# Swap by swap: an antibody Fv against ThiS

The target was the sulfur carrier protein ThiS from Actinomycetes.

Target sequence: MSRMQLVVNAVTADVDDAATIADVVRDLAGIAEPRGVAVALNGAVVPKASWAETRPADGDTIDVLTAVQGG

Starting Fv, numbered sequentially along each chain: VH: QVQLVQSGAEVKKPGSSVKVSCKASGYTFSLFPISWVRQAPGQGLEYLGIISPFFDRANYNEKFKGRVTITADKSTSTAYMELSSLRSEDTAVYYCARLSSLRLPGYYRVAVWGQGTMVTVSS VL: DVVMTQSPLSLPVTLGQPASISCRSSQSLLRSDGKNSLYWFQQRPGQSPRRLIYEASNRASGVPDRFSGSGSGTDFTLKISRVEAEDVGVYYCMQDLKGHETFGQGTKLEIK

Folding the sequences together gives this model.
């Protein structure tokens, strides 16, 4: 069972090295139905349709933001 | 405007604990991490840890492992830092700050420090 | 942890003259998006720090254009083209590449 380290909203987290963006949103944020959520992987937006197919690599940066909260 | 307002100065005895609050306003608290940094008299800045209120997750400087606890209350837009087993060398000004940037376009432009909370540890 | 080393630690400067502060990291701060996770802060006497530069070279809002940042990877520089009296204070570099912030030791700028 291999783990990788990601930086998610500036905080490091250890996750399964097979985790997808969908897994990160669901498991770290506790969001089962992510309405209005935007995600960037290393500064590039990941469309919601691609979350389940997108696997970050060790050391990658993920930013998760709700669409209704700017700032 | 983005503001971080901290609780007032504290005088503590060795072996006790201190809990400093940091109230955020002017932005969506849950979206941005809050760092805690201290500065002993005449010394440089020293990182204690960081919390993401969005994920309710904190990371800590290993130097302080087991003595520092950082939490967030989204309902009051307030972060907390608690330091236990206080020693005289923990005398410092404690800051909360929004320093780390999210790397989404347009969301990293503001950094702000709280006003600082003086914690004095003496017998 | 990433170690941040500043030089000089003390910097006496004549008013109106340039100042230059070096910051070196023990690891590259260059991100995959081509930006550096390197920041400069100014702390005036008796005040909280404030950010001057983000991502190595971008001036924060309200920072005078006499302040500039440069460098990439492991070597970074903060320059003040003409030092003014209000520039007295301590300057810190900071990195946040892997979510774990570290600061340089600080450079105390004084008017001589």
């Amino acid at each position: 069972m291999s783990r990788m380290q990601l930086v998610v909203n500036a905080v490091t987290a250890d996750v399964d090295d097979a985790a997808t963006i969908a897994d990160v949103v669901r498991d770290l944020a506790g969001i089962a139905e992510p309405r209005g959520v935007a995600v960037a992987l290393n500064g590039a937006v990941v469309p919601k349709a691609s979350w389940a197919e997108t696997r970050p690599a060790d050391g990658d940066t993920i930013d998760v933001l709700t669409a209704v909260q700017g700032g | 405007q983005v503001q971080l307002v901290q609780s007032g100065a504290e005088v503590k005895k060795p072996g006790s604990s201190v809990k400093v609050s940091c109230k955020a306003s002017g932005y969506t608290f849950s979206l941005f991490p809050i760092s805690w940094v201290r500065q002993a008299p005449g010394q440089g800045l020293e990182y204690l840890g960081i919390i993401s209120p969005f994920f309710d997750r904190a990371n800590y400087n290993e130097k302080f492992k087991g003595r520092v606890t950082i939490t967030a209350d989204k309902s009051t837009s307030t972060a907390y830092m608690e330091l236990s087993s206080l020693r005289s060398e923990d005398t410092a000004v404690y800051y909360c700050a929004r320093l780390s940037s999210l790397r989404l376009p347009g969301y990293y432009r503001v950094a702000v420090w709280g006003q600082g909370t003086m914690v004095t540890v003496s017998s | 942890d990433v170690v941040m080393t500043q030089s000089p630690l003390s910097l006496p400067v004549t008013l109106g003259q340039p100042a230059s502060i070096s910051c070196r990291s023990s690891q590259s701060l260059l991100r995959s998006d081509g930006k550096n996770s390197l920041y400069w802060f100014q702390q005036r006497p008796g005040q909280s720090p404030r950010r001057l530069i983000y991502e190595a070279s971008n001036r924060a809002s309200g920072v005078p254009d006499r302040f500039s940042g440069s460098g990439s990877g492991t070597d970074f520089t903060l320059k003040i083209s003409r030092v003014e009296a209000e520039d007295v204070g301590v300057y810190y570099c900071m990195q946040d590449l892997k979510g774990h912030e570290t600061f340089g030791q600080g450079t105390k700028l004084e008017i001589k």

All structures and binding changes described here were computed predictions, with no measurement to confirm them.

## Design 1

Heavy-chain I51→E replaced a CDR-H2 residue that only grazed the target's V11. The swap was predicted to make binding inferior to that of the starting Fv, which remained the working design. No reliable pose emerged, so contacts could not explain the loss.

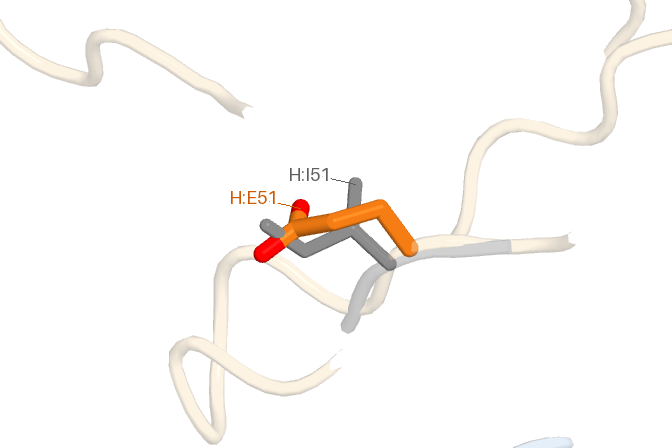
Heavy-chain I51→E, with the old side chain gray and the new one orange; target residues, blue elsewhere, are too distant to appear. Each close-up shows one of several predicted models, with close polar atoms joined by dashes; some don't hold up in repeat predictions, and the text doesn't count them.

## Design 2

Heavy-chain L31→I/L104→R changed a CDR-H1 leucine resting on the target's L65 and Q69, and a CDR-H3 leucine against its A40 and L65. The pair left predicted binding about the same and was not kept. I31 only brushed target N9 and L65, while R104 preserved the packing and added a backbone hydrogen bond to target D63. A loss and a gain may have cancelled.

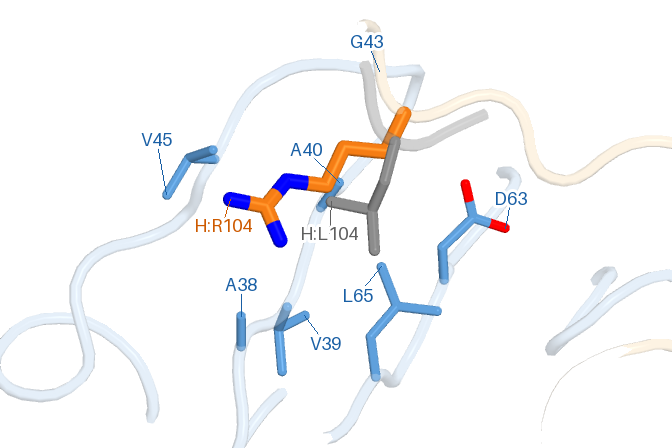
Heavy-chain L104→R beside target A40, D63 and L65.

## Design 3

Heavy-chain R103→V came with light-chain G99→W. In CDR-H3, R103 had packed against and hydrogen-bonded to target T61, with its backbone bonded to D63; G99, in CDR-L3, had skimmed target V7, A10 and T12. Versus the working design, the pair bound worse in the prediction. Its placement was uncertain, and neither swap could be singled out.

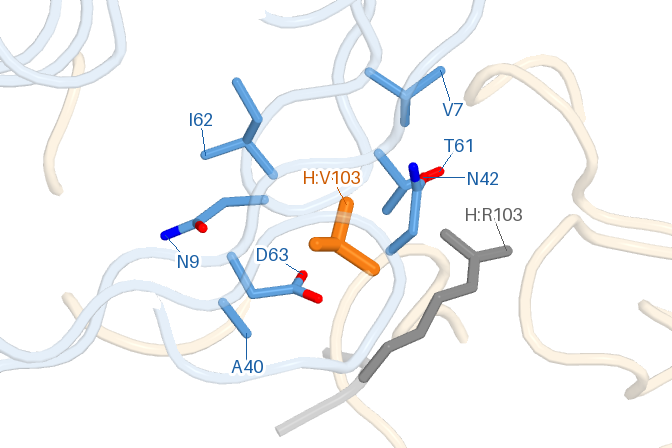
Heavy-chain R103→V, overlaid on the earlier pose near target T61 and D63.

## Design 4

Heavy-chain F32→N/R103→D altered a CDR-H1 residue with no steady target contact, plus the arginine holding target T61 and D63. These swaps were expected to leave a weaker binder. There was no dependable pose, though an aspartate might repel D63, and losing F32 might unsettle its loop.

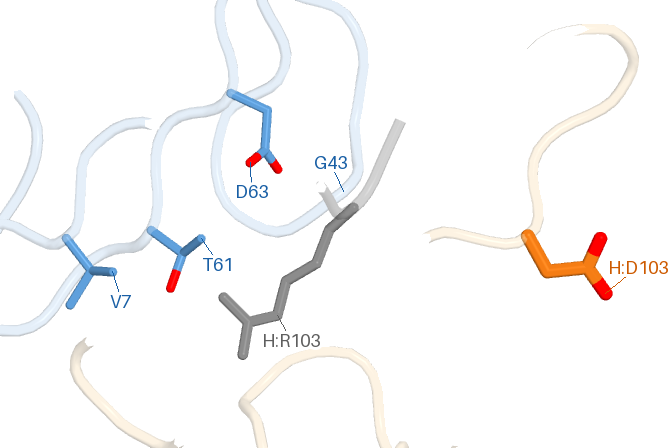
Heavy-chain R103→D, overlaid on the earlier pose near target T61 and D63.

## Design 5

Heavy-chain L31→H/F55→L replaced the leucine on target L65 and Q69, and a CDR-H2 ring lying against target V8, N9, L28, A29 and V64. Carrying both, the Fv was predicted to bind more strongly and became the working design.

H31 packed against target L65 and V68 and hydrogen-bonded to T66. L55 kept just V8 and A29, and heavy-chain S52 lost its packing on target V11. Histidine's polar ring may have added an anchor, but this comparison could not divide the credit.

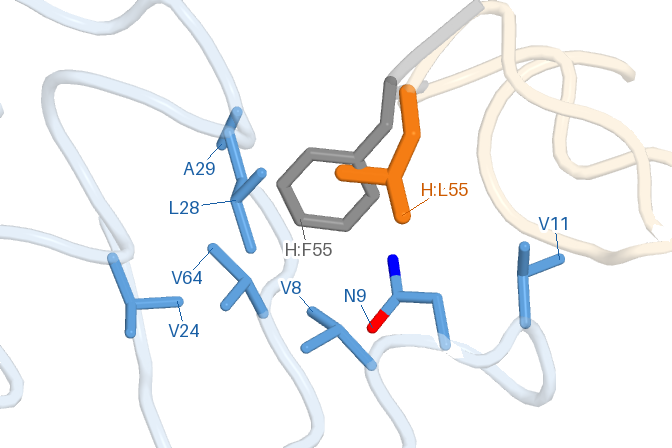
Heavy-chain F55→L among target V8, L28, A29 and V64.

## Design 6

Heavy-chain L104→M changed the leucine now sitting on target A38, A40 and L65. In modelled binding, the swap made the Fv superior, and it was carried forward. Methionine retained those partners, added target V39 and D63, and bonded to D63 through its backbone. Its longer, unbranched side chain probably settled more fully onto these largely hydrophobic strands.

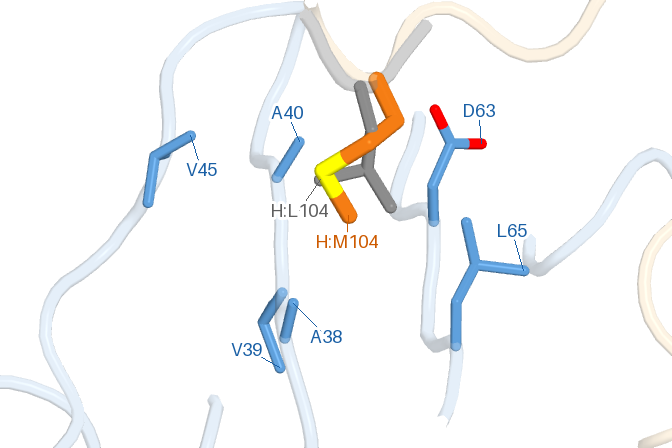
Heavy-chain L104→M against target A38, V39, A40, D63 and L65.

## Design 7

Heavy-chain R103→T shortened the residue that lay on target T61 and made a backbone bond to D63. This rendered the Fv a less potent binder in the prediction. Threonine kept that bond and added hydrogen bonds to target D63 and the backbone of G43, but lost T61. The new bonds apparently could not replace arginine's reach or charge.

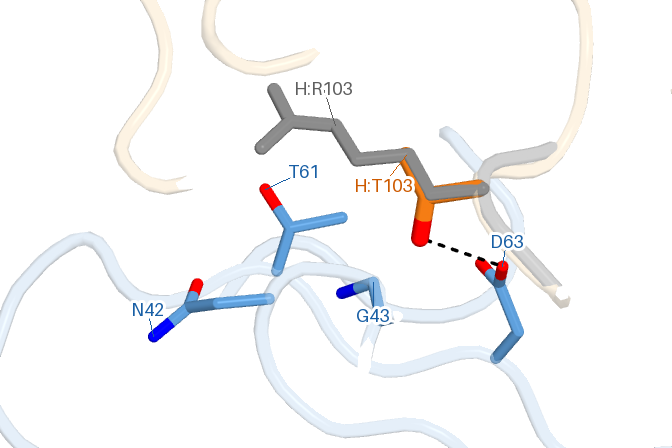
Heavy-chain R103→T near target G43, T61 and D63.

## Design 8

Heavy-chain S100→R in CDR-H3 was paired with light-chain K98→P in CDR-L3. The serine had lightly touched target A10, and the lysine V7 and T12. Against the working design, predicted binding was far worse. No trustworthy pose showed why, although arginine could crowd the interface and proline could distort its loop.

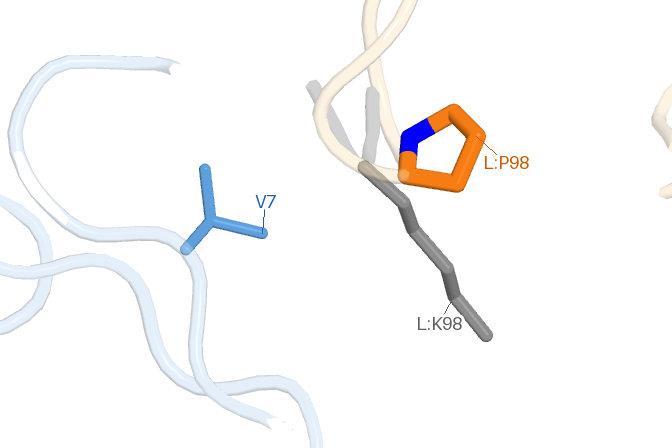
Light-chain K98→P, overlaid on the earlier pose near target V7.

## Design 9

Heavy-chain P33→L/L102→H replaced a CDR-H1 proline on target A10 and a CDR-H3 leucine against target N9, D63 and L65. Swapping these in was predicted to leave a much weaker binder. The complex could not be modelled confidently; either swap may have spoiled a close fit.

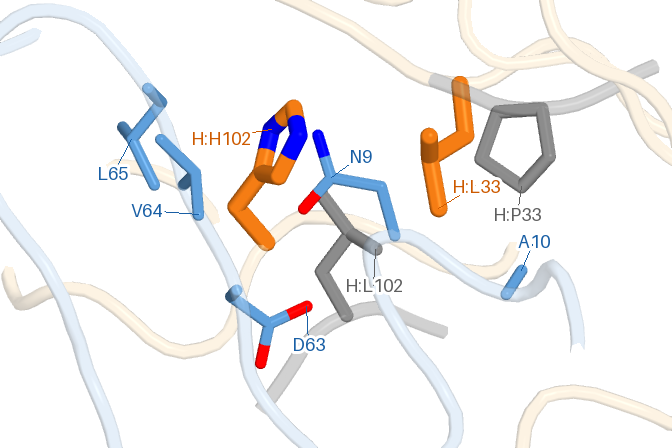
Heavy-chain P33→L/L102→H with target N9, A10, D63 and L65.

## Design 10

Heavy-chain L55→F restored the original ring where leucine now touched target V8, N9 and A29. With it, the Fv was computed to bind more weakly than the working design. Phenylalanine regained target L28 and V64, but heavy-chain R57 lost its packing on target V11. The bulkier ring may have won its contacts at the expense of the loop's overall fit.

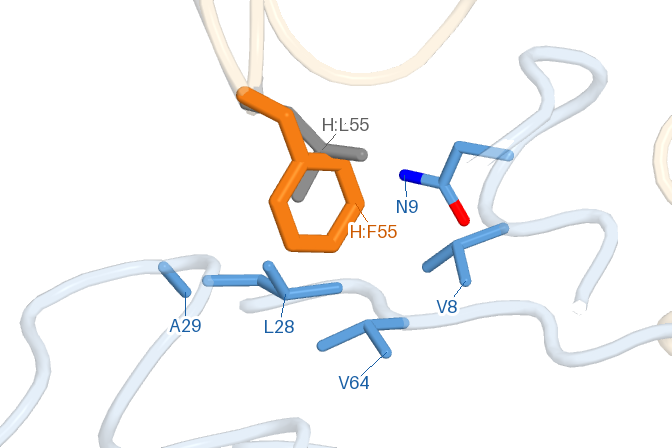
Heavy-chain L55→F among target V8, N9, L28, A29 and V64.

## Design 11

Heavy-chain R57→I/R103→K exchanged a CDR-H2 arginine on target V11 and the arginine at target T61 and D63. For predicted binding, the pair was inferior to the working design. The Fv adopted a different pose, with I57 on target T66 and K103 forming a salt bridge to D23 and a backbone bond to R3. One or both arginines may have helped set the original orientation.

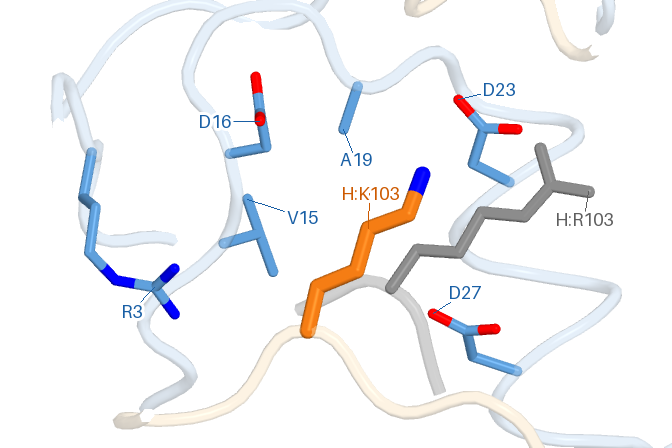
Heavy-chain R103→K near target R3 and D23, with the old binder overlaid on the new pose.

## Design 12

Heavy-chain M104→S trimmed the side chain covering target A38, V39, A40, D63 and L65. The swap made predicted binding far less potent. Serine held only D63, while heavy-chain R57 and L102 lost their packing on target V11 and L65, respectively. A new hydrogen bond from light-chain S32 to target N42 seemingly could not offset the missing hydrophobic cover.

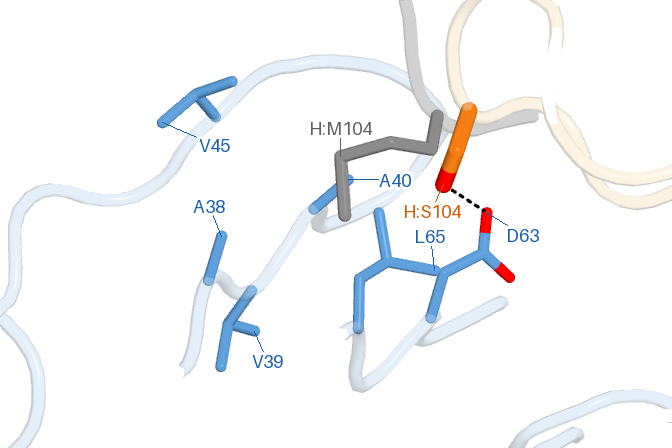
Heavy-chain M104→S beside target A38, A40, D63 and L65.

## Design 13

Heavy-chain F54→Q/N59→W altered CDR-H2, where F54 lay against target V64, L65 and T66, and N59 touched V11 and hydrogen-bonded to T12. Compared with the working design, this Fv was predicted to bind worse. Q54 hydrogen-bonded to target T66, and W59 merely grazed V11. Lost nonpolar packing, lost bonds to T12, or both could have been responsible.

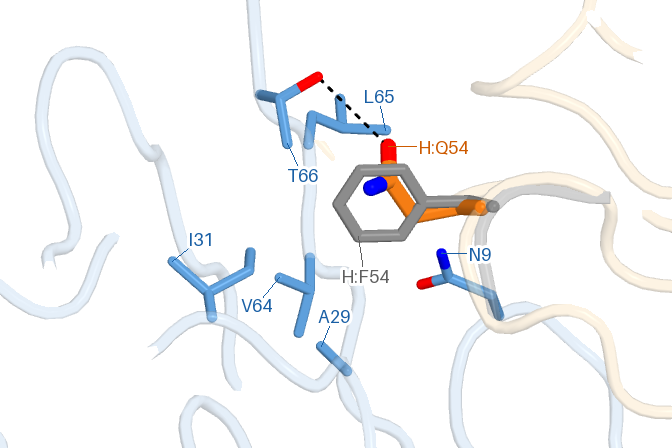
Heavy-chain F54→Q near target V64, L65 and T66.

## Design 14

Light-chain K98→L/G99→L changed CDR-L3 residues that together skimmed target V7, A10 and T12. Introducing the leucines was expected to leave a far weaker binder. No clear pose was available to explain it, but the loop may have needed glycine's small size or flexibility.

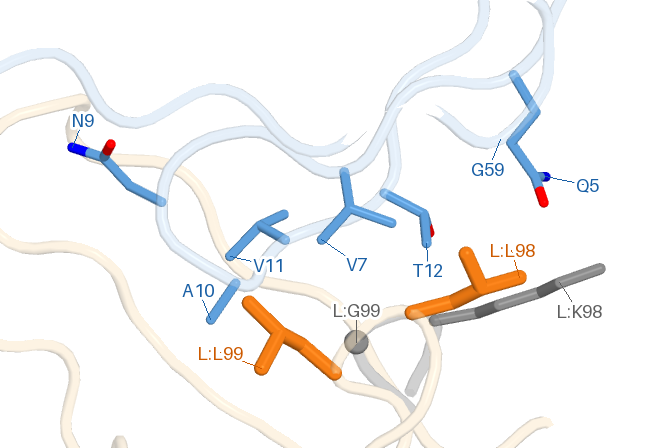
Light-chain K98→L/G99→L, overlaid on the earlier pose near target V7, A10 and T12.

## Design 15

Heavy-chain R57→V replaced only the arginine resting on target V11. Carrying valine, the Fv was a much weaker predicted binder than the working design. The pose changed, and V57 found no steady target contact. As with isoleucine earlier, a short, branched side chain perhaps lacked the reach to hold the original arrangement.

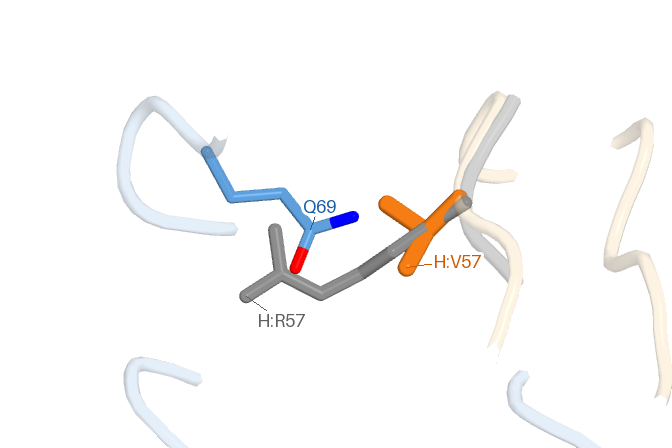
Heavy-chain R57→V near target Q69, with the old binder overlaid on the new pose.

## Design 16

Heavy-chain S52→A/R103→L changed a CDR-H2 serine brushing target N9 and V11, along with the arginine at target T61 and D63. Modelled binding fell below that of the working design.

The pose shifted, putting A52 on target A29 and L103 against V15, V24, D27 and L28, with backbone bonds to D14 and D27. Heavy-chain R57 and L102 lost their packing on target V11 and N9, and N59 its bond to T12. The new hydrophobic contacts apparently did not repay those losses.

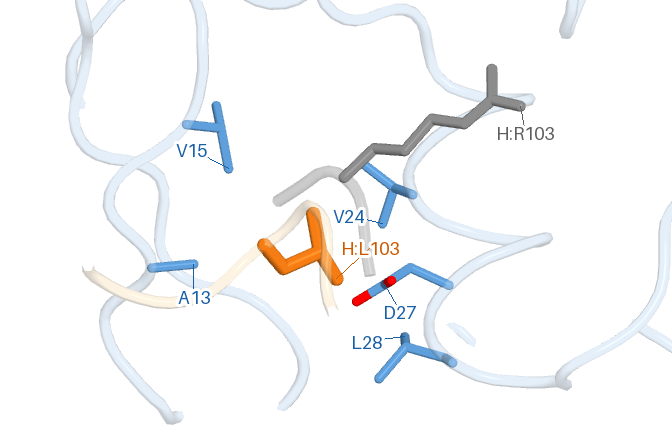
Heavy-chain R103→L near target V15, V24, D27 and L28, with the old binder overlaid on the new pose.

## Design 17

Heavy-chain F54→L replaced the ring against target V64, L65 and T66. The swap rendered the Fv a more potent binder in the prediction and was kept. Leucine retained V64 and traded L65 and T66 for the target's helical A29. A smaller side chain that stayed hydrophobic probably fitted better between helix and strand.

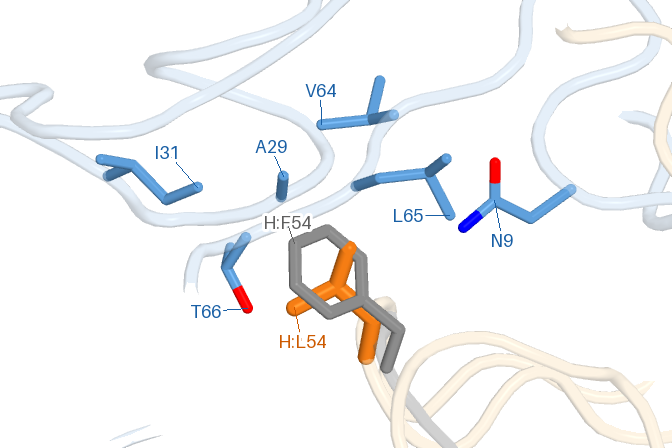
Heavy-chain F54→L near target A29, V64, L65 and T66.

## What ThiS wants from a binder

Design 17 was the best overall, carrying heavy-chain L31→H/F54→L/F55→L/L104→M. It was predicted to bind far better than the start, with a confidently modelled interface.

Final sequence: VH: QVQLVQSGAEVKKPGSSVKVSCKASGYTFSHFPISWVRQAPGQGLEYLGIISPLLDRANYNEKFKGRVTITADKSTSTAYMELSSLRSEDTAVYYCARLSSLRMPGYYRVAVWGQGTMVTVSS VL: DVVMTQSPLSLPVTLGQPASISCRSSQSLLRSDGKNSLYWFQQRPGQSPRRLIYEASNRASGVPDRFSGSGSGTDFTLKISRVEAEDVGVYYCMQDLKGHETFGQGTKLEIK

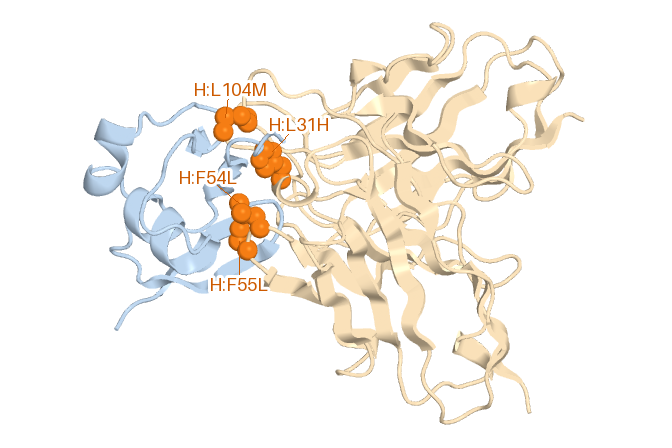
The final complex, with ThiS pale blue, the Fv pale orange and side chains that differ from the start as orange spheres.

Heavy-chain residues carried the interface. The predictions favored methionine at 104, spread over target A38, V39, A40 and L65, and leucine over phenylalanine at 54 and 55, facing target V8, L28, A29 and V64. Heavy-chain P33 and L102 added packing around target N9 and A10, though they were only changed together.

Around that hydrophobic core, the predictions favored keeping long arginines at heavy-chain 57, on target V11 and A13, and 103, on target T61 and D63. Heavy-chain H31 and N59 supplied hydrogen bonds to target T66 and T12, respectively, but neither was tested alone.

They disfavored a small polar residue at heavy-chain 104, shorter replacements for either arginine, and glutamate at heavy-chain 51. Every design altering light-chain K98 or G99 also fared worse, always as part of a pair. Extra contacts alone were a poor guide, since several variants gained new partners while giving up established ones and lost predicted binding.